Interviewer: What is the target, and where does the binder sit on it?

Designer: It is a cellulose-binding Sde182 C-terminal domain-containing protein from Algoriphagus boritolerans, or possibly one domain of it. The binder, a nanobody of 118 residues, is modelled against a patch of strands and loops. Every structure and every effect on binding described here comes from computation, not from an experiment.

Interviewer: The target sequence is: MDWNVADSYDKANHNPIAVLNGNEGKAWASAKIKEGEEVVLSSKGSKDPDGDQIQVKWWVYREAGNFIGNLELFNPYGEEVKFQMPKLESGQSLHVILEVRDSGTPSLTTYRRIVLTNP

The starting nanobody is: QVQLQESGGGLVQAGGSLRLSCAASGTYVLIYAEGWYRQAPGKEREFVATIRNDGSTKYADSVKGRFTISRDNAKNTVYLQMNSLKPEDTAVYYCAVDTGSSDRNSYWGQGTQVTVSS

Predicted complex (target, then binder):
């Protein structure tokens, strides 16, 4: 039995907290956004409970949602990613991933998913 | 701000069925879950059902097997199919969205009355 949780917690490397637009939860986010509108997503507040430095990466998860078009993410390694919402055909969705990686040993990673559709 | 409009309520005999609809509209905002709650006169509002963006669902024990929550993303509408209705299901039903932030205002509909007669 792990009886000294508080002391172990202080010394152990823990998964970073991926904050998505101020939300510290773990559930997938979603939104309906018109083609051509600018999407701005923020990782501000993301942190490592152990105080390690974090790295942020935003990317498109193309294995989901059947989106096959081109999409350019502006500032994909920063706190704010921006992109123009693409046209999606009926039944398609755009899956954007927030990846937050710590510099611990071992390096740990937390993901958030944002599912976007046209109205 | 997300705006929510419920419809489909009414009077139904015990054992009957109703389908509630919740249409969402308004300014872009991230949504983490959608759901239904209900409030009977003199009682506190209680959870009924929720659906998350990964498709997972959760139900109150009192409605499991009788109610089904679903979502039609093309119509931006969440449904609550209510079967085998009982008089104790009588309540105002509210749809709600979870934006998952400290800014939690204005994410409930006005409600739709469901009355189940014996």
């Amino acid at each position: 039995m792990d009886w000294n949780v508080a002391d172990s917690y202080d010394k152990a490397n823990h998964n970073p907290i991926a904050v998505l637009n101020g939300n510290e939860g773990k559930a997938w986010a979603s939104a309906k956004i018109k083609e051509g509108e600018e999407v701005v997503l923020s990782s501000k507040g993301s942190k490592d409970p152990d105080g390690d430095q974090i790295q942020v990466k935003w990317w498109v998860y193309r294995e989901a949602g059947n989106f096959i078009g081109n999409l350019e993410l502006f500032n994909p390694y920063g706190e704010e990613v921006k992109f123009q919402m693409p046209k999606l055909e009926s039944g398609q969705s755009l899956h954007v991933i927030l990846e937050v990686r710590d510099s611990g040993t071992p390096s740990l990673t937390t993901y958030r998913r944002i599912v976007l559709t046209n109205p | 701000q997300v705006q929510l409009q419920e419809s489909g309520g009414g009077l139904v005999q015990a054992g009957g069925s109703l389908r509630l609809s919740c249409a969402a509209s308004g300014t872009y905002v991230l949504i983490y879950a959608e759901g239904w709650y209900r409030q009977a006169p003199g009682k506190e509002r209680e959870f009924v059902a929720t659906i998350r963006n990964d498709g997972s669902t959760k139900y109150a024990d009192s409605v499991k097997g009788r109610f089904t929550i679903s979502r039609d993303n093309a119509k931006n509408t969440v449904y609550l199919q209510m079967n085998s209705l009982k008089p104790e299901d009588t309540a105002v039903y509210y749809c709600a969205v979870d934006t998952g932030s400290s800014d939690r205002n204005s994410y409930w509909g006005q409600g739709t009355q469901v009355t189940v007669s014996s």

What holds them together?

Designer: Mostly the binder's CDR1 loop. Numbering each chain sequentially, its Tyr28 rests on target Ala31 and Ile33, its Leu30 sits in a largely hydrophobic patch, and its Ile31 pairs backbones with target Ser30. Binder Tyr32 and parts of CDR2, CDR3 and the framework add further contacts. Every mutation is in the binder, and each variant is built on and compared with the reference, the best design so far.

Interviewer: Is binding to the target diminished in the Ile31Leu variant?

Designer: Yes, greatly diminished, by prediction. Binder Ile31 hydrogen-bonds to target Ser30 through its backbone, and with leucine the nanobody has no reliable placement. Leucine offers the same backbone atoms, so those bonds alone do not explain the loss. Isoleucine's branching may help keep this stretch extended.

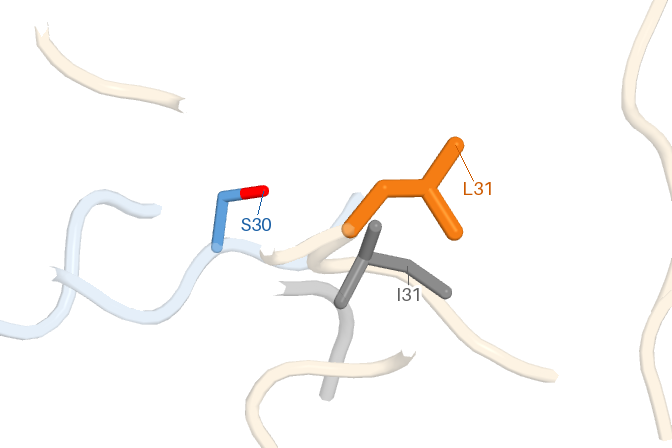
Ile31Leu on the reference pose beside target Ser30, with the old side chain gray, the new one orange and target residues blue. Only one of the repeated predictions is pictured each time, with dashes for its possible hydrogen bonds; some don't hold up in repeat predictions, and the text doesn't count them.

Interviewer: Your verdict on Tyr32Phe: a help, a hindrance, or neither?

Designer: Neither, really, for predicted binding. Binder Tyr32 hydrogen-bonds to the backbone of target Leu20 and lies against Asn23, Ala27 and Ala29. Phenylalanine lacks the hydroxyl for that bond but presses against target Leu20, Asn23 and Ala29. The pose shifts, and binder Ile31 loses part of its bonding to target Ser30. The new packing may offset these losses. The start remains the reference.

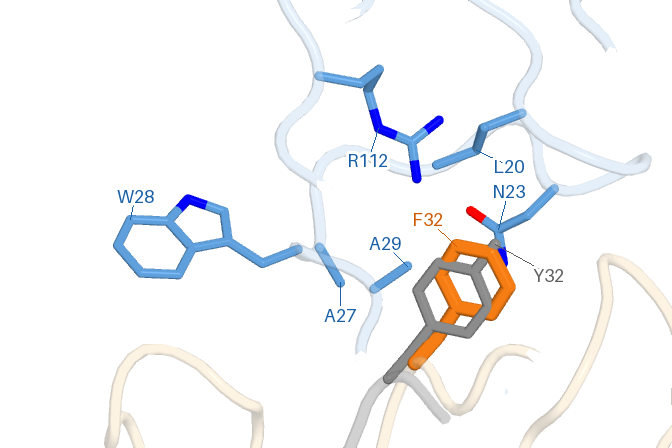
Tyr32Phe with target Leu20, Asn23, Ala27 and Ala29.

Interviewer: Comment on whether Ser101Asn favours or disfavours binding.

Designer: It is predicted to do neither, and is not kept. Ser101, in CDR3, only grazes target Asn23, and asparagine finds no lasting partner, so there seems little at stake in this swap.

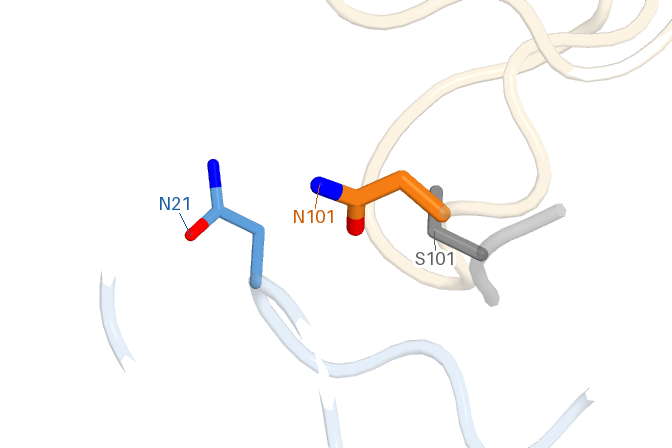
Ser101Asn with target Asn21.

Interviewer: Is binding diminished with Tyr28Val?

Designer: Yes, modelled binding is diminished. The tyrosine ring covers target Ala31 and Ile33, whereas valine reaches only Ile33. Lost coverage may contribute, as may valine's shape, which branches at the beta carbon, right next to the backbone.

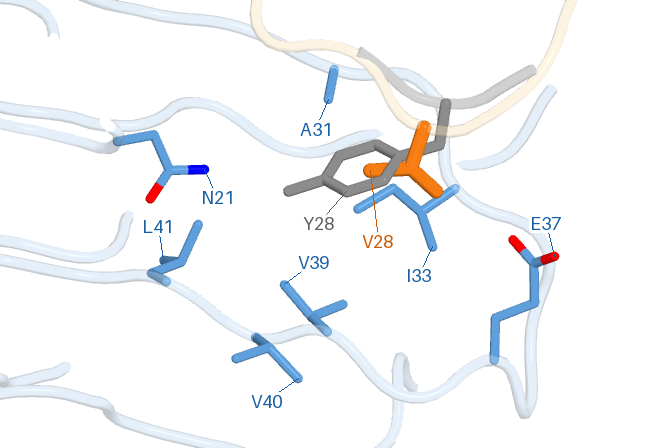
Tyr28Val with target Ala31, Ile33 and Glu37.

Interviewer: Is Tyr32Glu a help, a hindrance, or neither?

Designer: A severe hindrance, as computed. The ring that lies on target Asn23, Ala27 and Ala29 is gone, and no trustworthy pose emerges. Since phenylalanine is tolerated, I infer that this surface suits an aromatic ring and poorly accommodates a carboxylate, which is costly to remove from water.

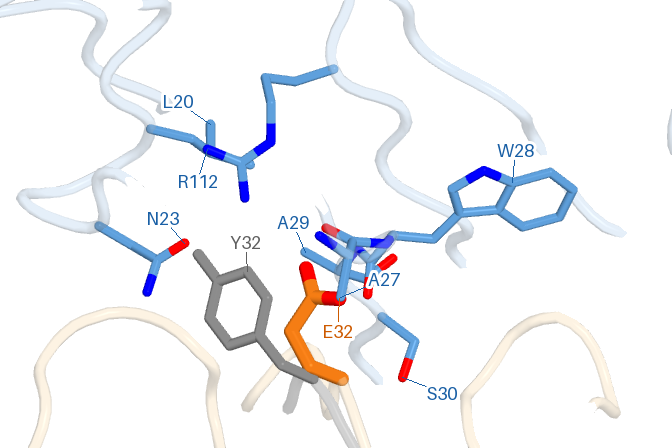
Tyr32Glu on the reference pose, with target Leu20, Asn23, Ala27 and Ala29.

Interviewer: Does Gly100Tyr favour or disfavour binding?

Designer: It strongly disfavours predicted binding. Gly100, in CDR3, hydrogen-bonds through its backbone to target Asn23, while the tyrosine variant cannot be placed with confidence. Glycine permits close approach and unusual backbone angles, and a bulky ring could interfere with either.

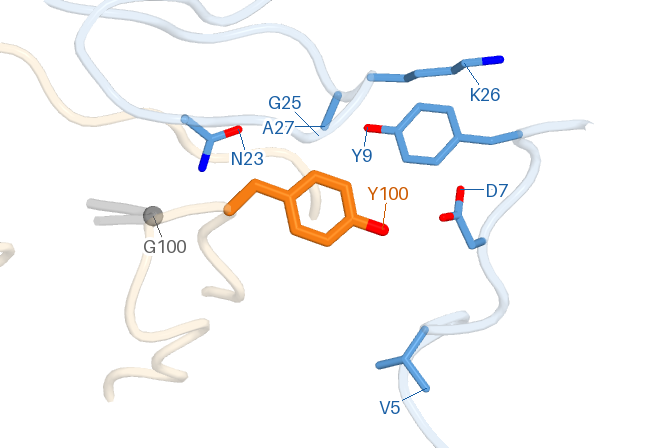
Gly100Tyr with target Asn23, Gly25, Lys26 and Ala27.

Interviewer: Is binding diminished in the Tyr28Thr/Ser101Tyr variant?

Designer: Yes, it is expected to fall sharply. The mutations replace the ring on target Ala31 and Ile33 and add bulk where serine brushes target Asn23. No dependable arrangement results, and this variant alone cannot tell us which change is responsible.

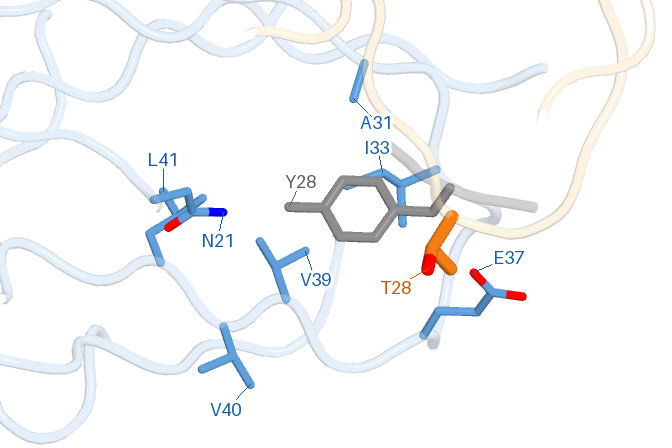
Tyr28Thr from the double variant, on the reference pose, with target Ala31, Ile33 and Glu37.

Interviewer: What is your verdict on Leu30His?

Designer: A major hindrance in the prediction. Binder Leu30 nestles among target Leu20, Asn21, Ala29 and Leu41, and with histidine the complex becomes uncertain. A flat, polar ring is probably a poor match for that mostly aliphatic patch.

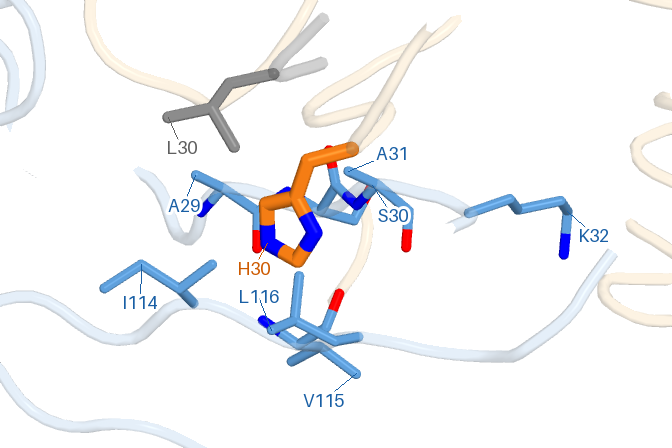
Leu30His on the reference pose, with target Ala29, Ala31 and Ile114.

Interviewer: Comment on whether Tyr28Thr alone favours or disfavours binding.

Designer: It heavily disfavours modelled binding. The tyrosine's packing on target Ala31 and Ile33 again gives way to no credible pose. Threonine is branched like valine but more polar, which may compound an awkward fit. This mutation is enough to account for the double variant's result, leaving the effect of Ser101Tyr unknown. The reference is still the start.

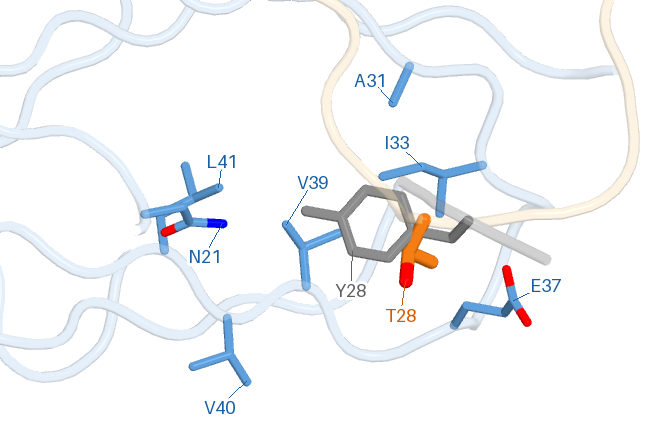
Tyr28Thr with target Ala31, Ile33 and Glu37.

Interviewer: Is binding diminished with Gly26Val/Tyr32Phe?

Designer: No, predicted binding is enhanced, and this becomes the reference. Gly26, in CDR1, has no stable contact, whereas valine lightly touches target Lys32. Binder Phe32 again trades the hydrogen bond to target Leu20 for packing. As the pose shifts, binder Tyr28 reaches target Lys34 and binder Arg52 meets target Ala27. Binder Asn76 stops resting on target Lys32, and binder Ile31 and Gly100 give up some backbone bonding to target Ser30 and Asn23, respectively.

Because Tyr32Phe alone is neutral, the gain seems to need Val26, by itself or with Phe32. Its faint contact explains little, though replacing a flexible glycine might steady the loop.

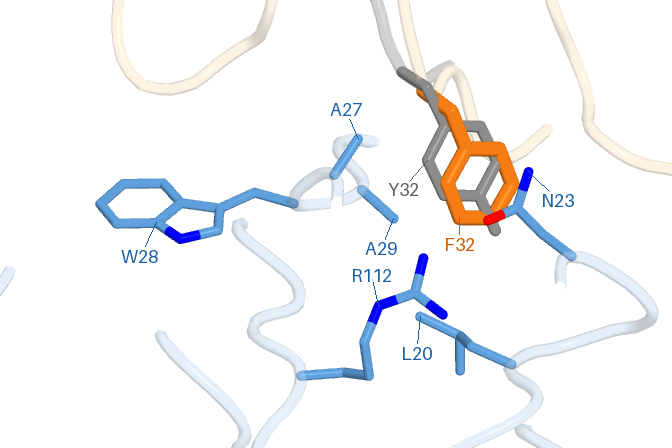
Tyr32Phe from the double variant, with target Leu20, Asn23 and Ala29.

Interviewer: And Tyr28Ser: a help, a hindrance, or neither?

Designer: A help, by prediction, and it joins the reference. In the shifted pose, binder Tyr28 pairs backbones with target Lys32 and leans on Ile33 and Lys34. Serine keeps the pairing and exchanges the packing for a hydrogen bond to target Glu37, while binder Asp54 comes away from target Trp28.

So a ring is not essential here. A small, unbranched side chain can apparently offer its hydroxyl to the carboxylate without disturbing the backbone. Threonine has a hydroxyl too, but its variants differ in both branching and background.

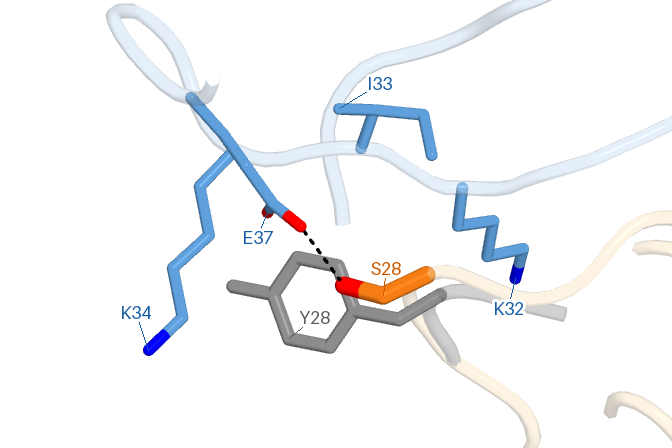
Tyr28Ser with target Lys32, Ile33, Lys34 and Glu37.

Interviewer: Does the reversal Phe32Tyr favour or disfavour binding?

Designer: It disfavours computed binding, so Phe32 stays. Tyrosine recovers its hydrogen bond to the backbone of target Leu20 but no longer packs against that residue, and binder Asp54 returns to target Trp28. The bond may not repay the cost of stripping water from the hydroxyl. These two rings are level in the starting design, so the preference appears to depend on the surrounding loop.

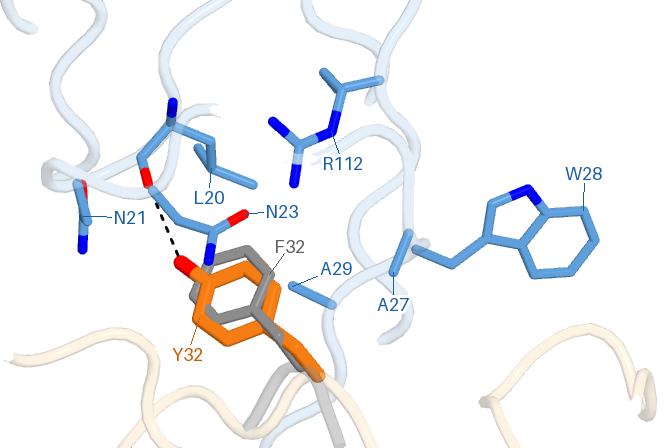
Phe32Tyr with target Leu20, Asn23 and Ala29.

Interviewer: Is binding diminished in the Arg52Asp variant?

Designer: No, it is enhanced in the model, and Asp52 is carried forward. Both side chains at this CDR2 position rest on target Ala27, and the changes show up next door. Binder Asn53 gains a hydrogen bond from its backbone to target Trp28 while losing its bond to Ser30, and binder Asp54 now hydrogen-bonds to that tryptophan too. The shorter side chain may let CDR2 settle there. Its negative charge might also suit a site containing target Lys26 and Arg112, though no salt bridge appears.

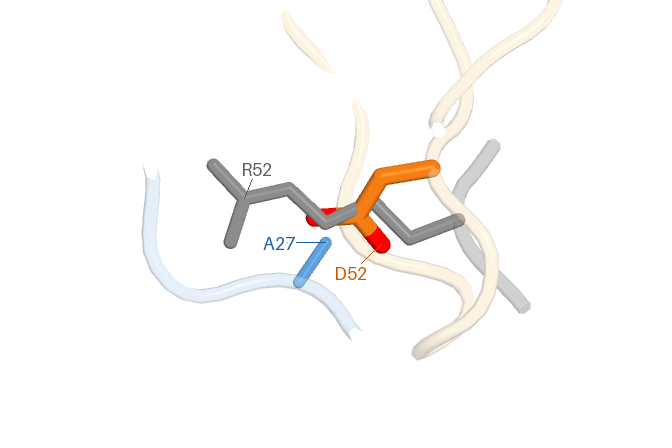
Arg52Asp with target Ala27.

Interviewer: Your verdict on Leu30Ser?

Designer: A large predicted hindrance. Serine is too short to replace leucine against target Leu20, Asn21, Ala29 and Leu41, and the nanobody finds no convincing position. With histidine also faring badly, this spot seems to need nonpolar bulk.

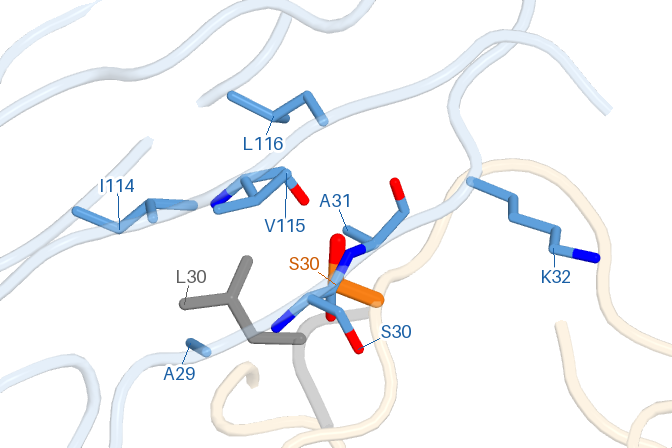
Leu30Ser on the reference pose, with target Ala29, Ala31 and Ile114.

Interviewer: Comment on whether Asn53Ile favours or disfavours binding.

Designer: It is expected to disfavour binding. Binder Asn53 both lies against target Trp28 and hydrogen-bonds with it. Isoleucine spreads over target Trp28, Ala29 and Ser30 without those bonds. Binder Asp54 goes from bonding with the tryptophan to merely packing, binder Asp52 leaves target Ala27, and binder Gly100 loses the backbone pairing it has with target Asn23 in this reference. Added hydrophobic contact apparently cannot replace the polar network.

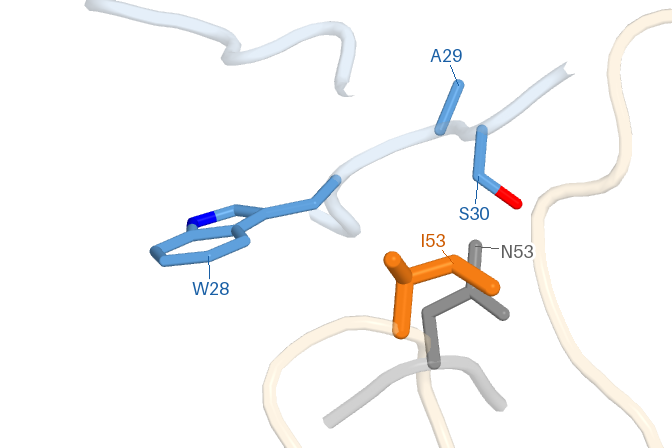
Asn53Ile with target Trp28, Ala29 and Ser30.

Interviewer: Is binding diminished with Arg104Ser?

Designer: No, predicted binding is about the same, and the reference stands. Arg104, in CDR3, only skims target Asn23 and Glu24, and serine makes no persistent contact. Despite the nearby glutamate, the positive charge seems to contribute little.

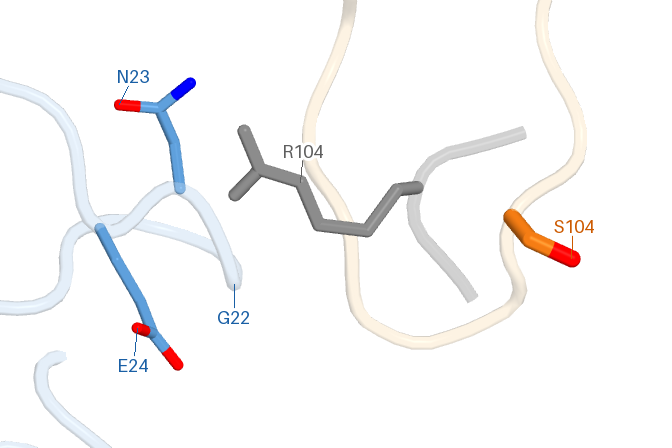
Arg104Ser with target Gly22, Asn23 and Glu24.

Interviewer: Is Phe32Tyr/Asp98Asn a help, a hindrance, or neither?

Designer: A hindrance, as modelled. Binder Tyr32 bonds to the backbone of target Leu20, this time keeping the packing, while CDR3 position 98 stays at the fringe of target Asn23. Binder Asn53 and Gly100 gain hydrogen bonds to target Ser30 and Asn23, respectively. However, CDR2 loses the bonds to target Trp28 that come with Arg52Asp, and its Asp52 leaves target Ala27. The earlier reversal makes tyrosine the likelier cause, but Asp98Asn is not isolated.

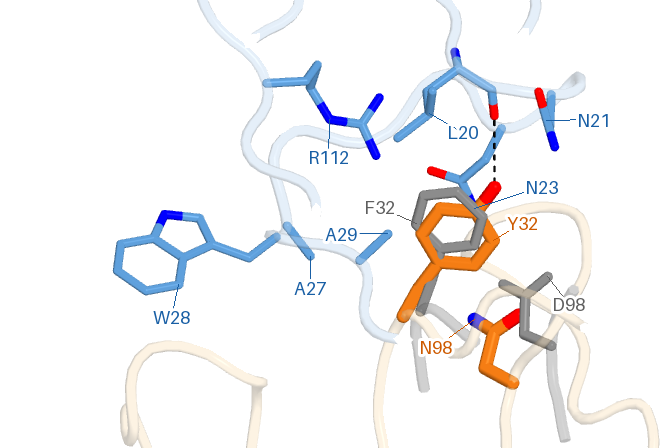
Phe32Tyr/Asp98Asn with target Leu20, Asn23, Trp28 and Ala29.

Interviewer: Does Ser28Ile favour or disfavour binding?

Designer: It strongly disfavours predicted binding, so serine stays. Isoleucine rests on target Ile33 but forfeits the bond to Glu37 and the backbone pairing with Lys32. That pairing passes to binder Thr27, suggesting that the loop slips along the strand. Binder Val26 and Asp54 pick up target Pro119 and Ala27, respectively, and binder Gly100 loses its pairing with target Asn23. Valine, threonine and isoleucine all fare poorly at binder position 28, so I suspect beta branching crowds it.

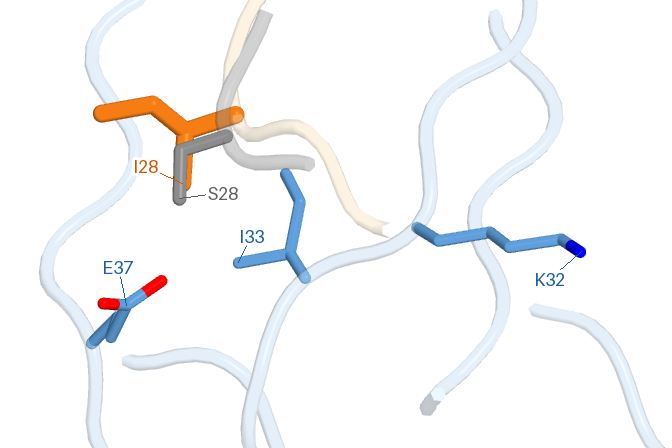
Ser28Ile with target Lys32, Ile33 and Glu37.

Interviewer: Which design is best overall?

Designer: Gly26Val/Tyr28Ser/Tyr32Phe/Arg52Asp, which is predicted to bind far better than the start and has a confidently modelled interface. Its sequence is: QVQLQESGGGLVQAGGSLRLSCAASVTSVLIFAEGWYRQAPGKEREFVATIDNDGSTKYADSVKGRFTISRDNAKNTVYLQMNSLKPEDTAVYYCAVDTGSSDRNSYWGQGTQVTVSS

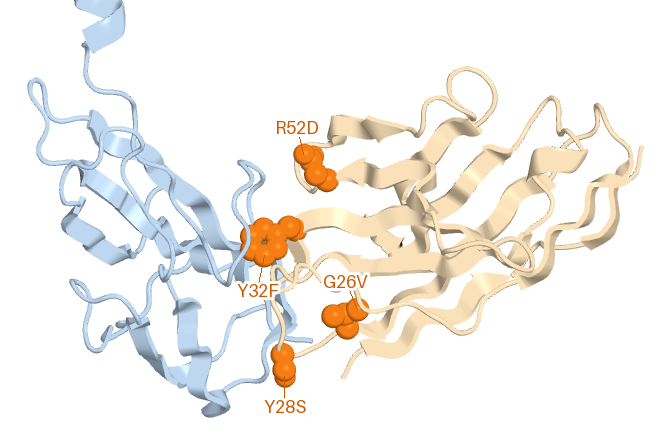
The whole final complex, with the target pale blue, the binder pale orange and the side chains that differ from the start as orange spheres.

Interviewer: What does this target want from a binder?

Designer: The predictions favour a CDR1 running along the target strand, with binder Ser28 and Ile31 pairing backbones with target Lys32 and Ser30. Binder position 28 does best with a small, unbranched hydrogen-bond donor for target Glu37. An aliphatic Leu30 and an aromatic Phe32 cover the patch around target Leu20 and Ala29, and binder Val26 is favoured alongside that phenylalanine.

In CDR2, they favour short polar side chains, with Asp52 on target Ala27, and binder Asn53 and Asp54 bonding to target Trp28. Binder Gly100 pairs with target Asn23, while binder Thr27 on target Pro119 and framework Asn76, bonded to target Lys32, complete the interface.

On the binder, the predictions argue against beta branching at 28, polar residues at 30, leucine at 31, a hydrophobic replacement at 53 and bulk at 100. At 32 they disfavour glutamate and, once the loop carries Val26 and Ser28, even tyrosine, despite its extra hydrogen bond.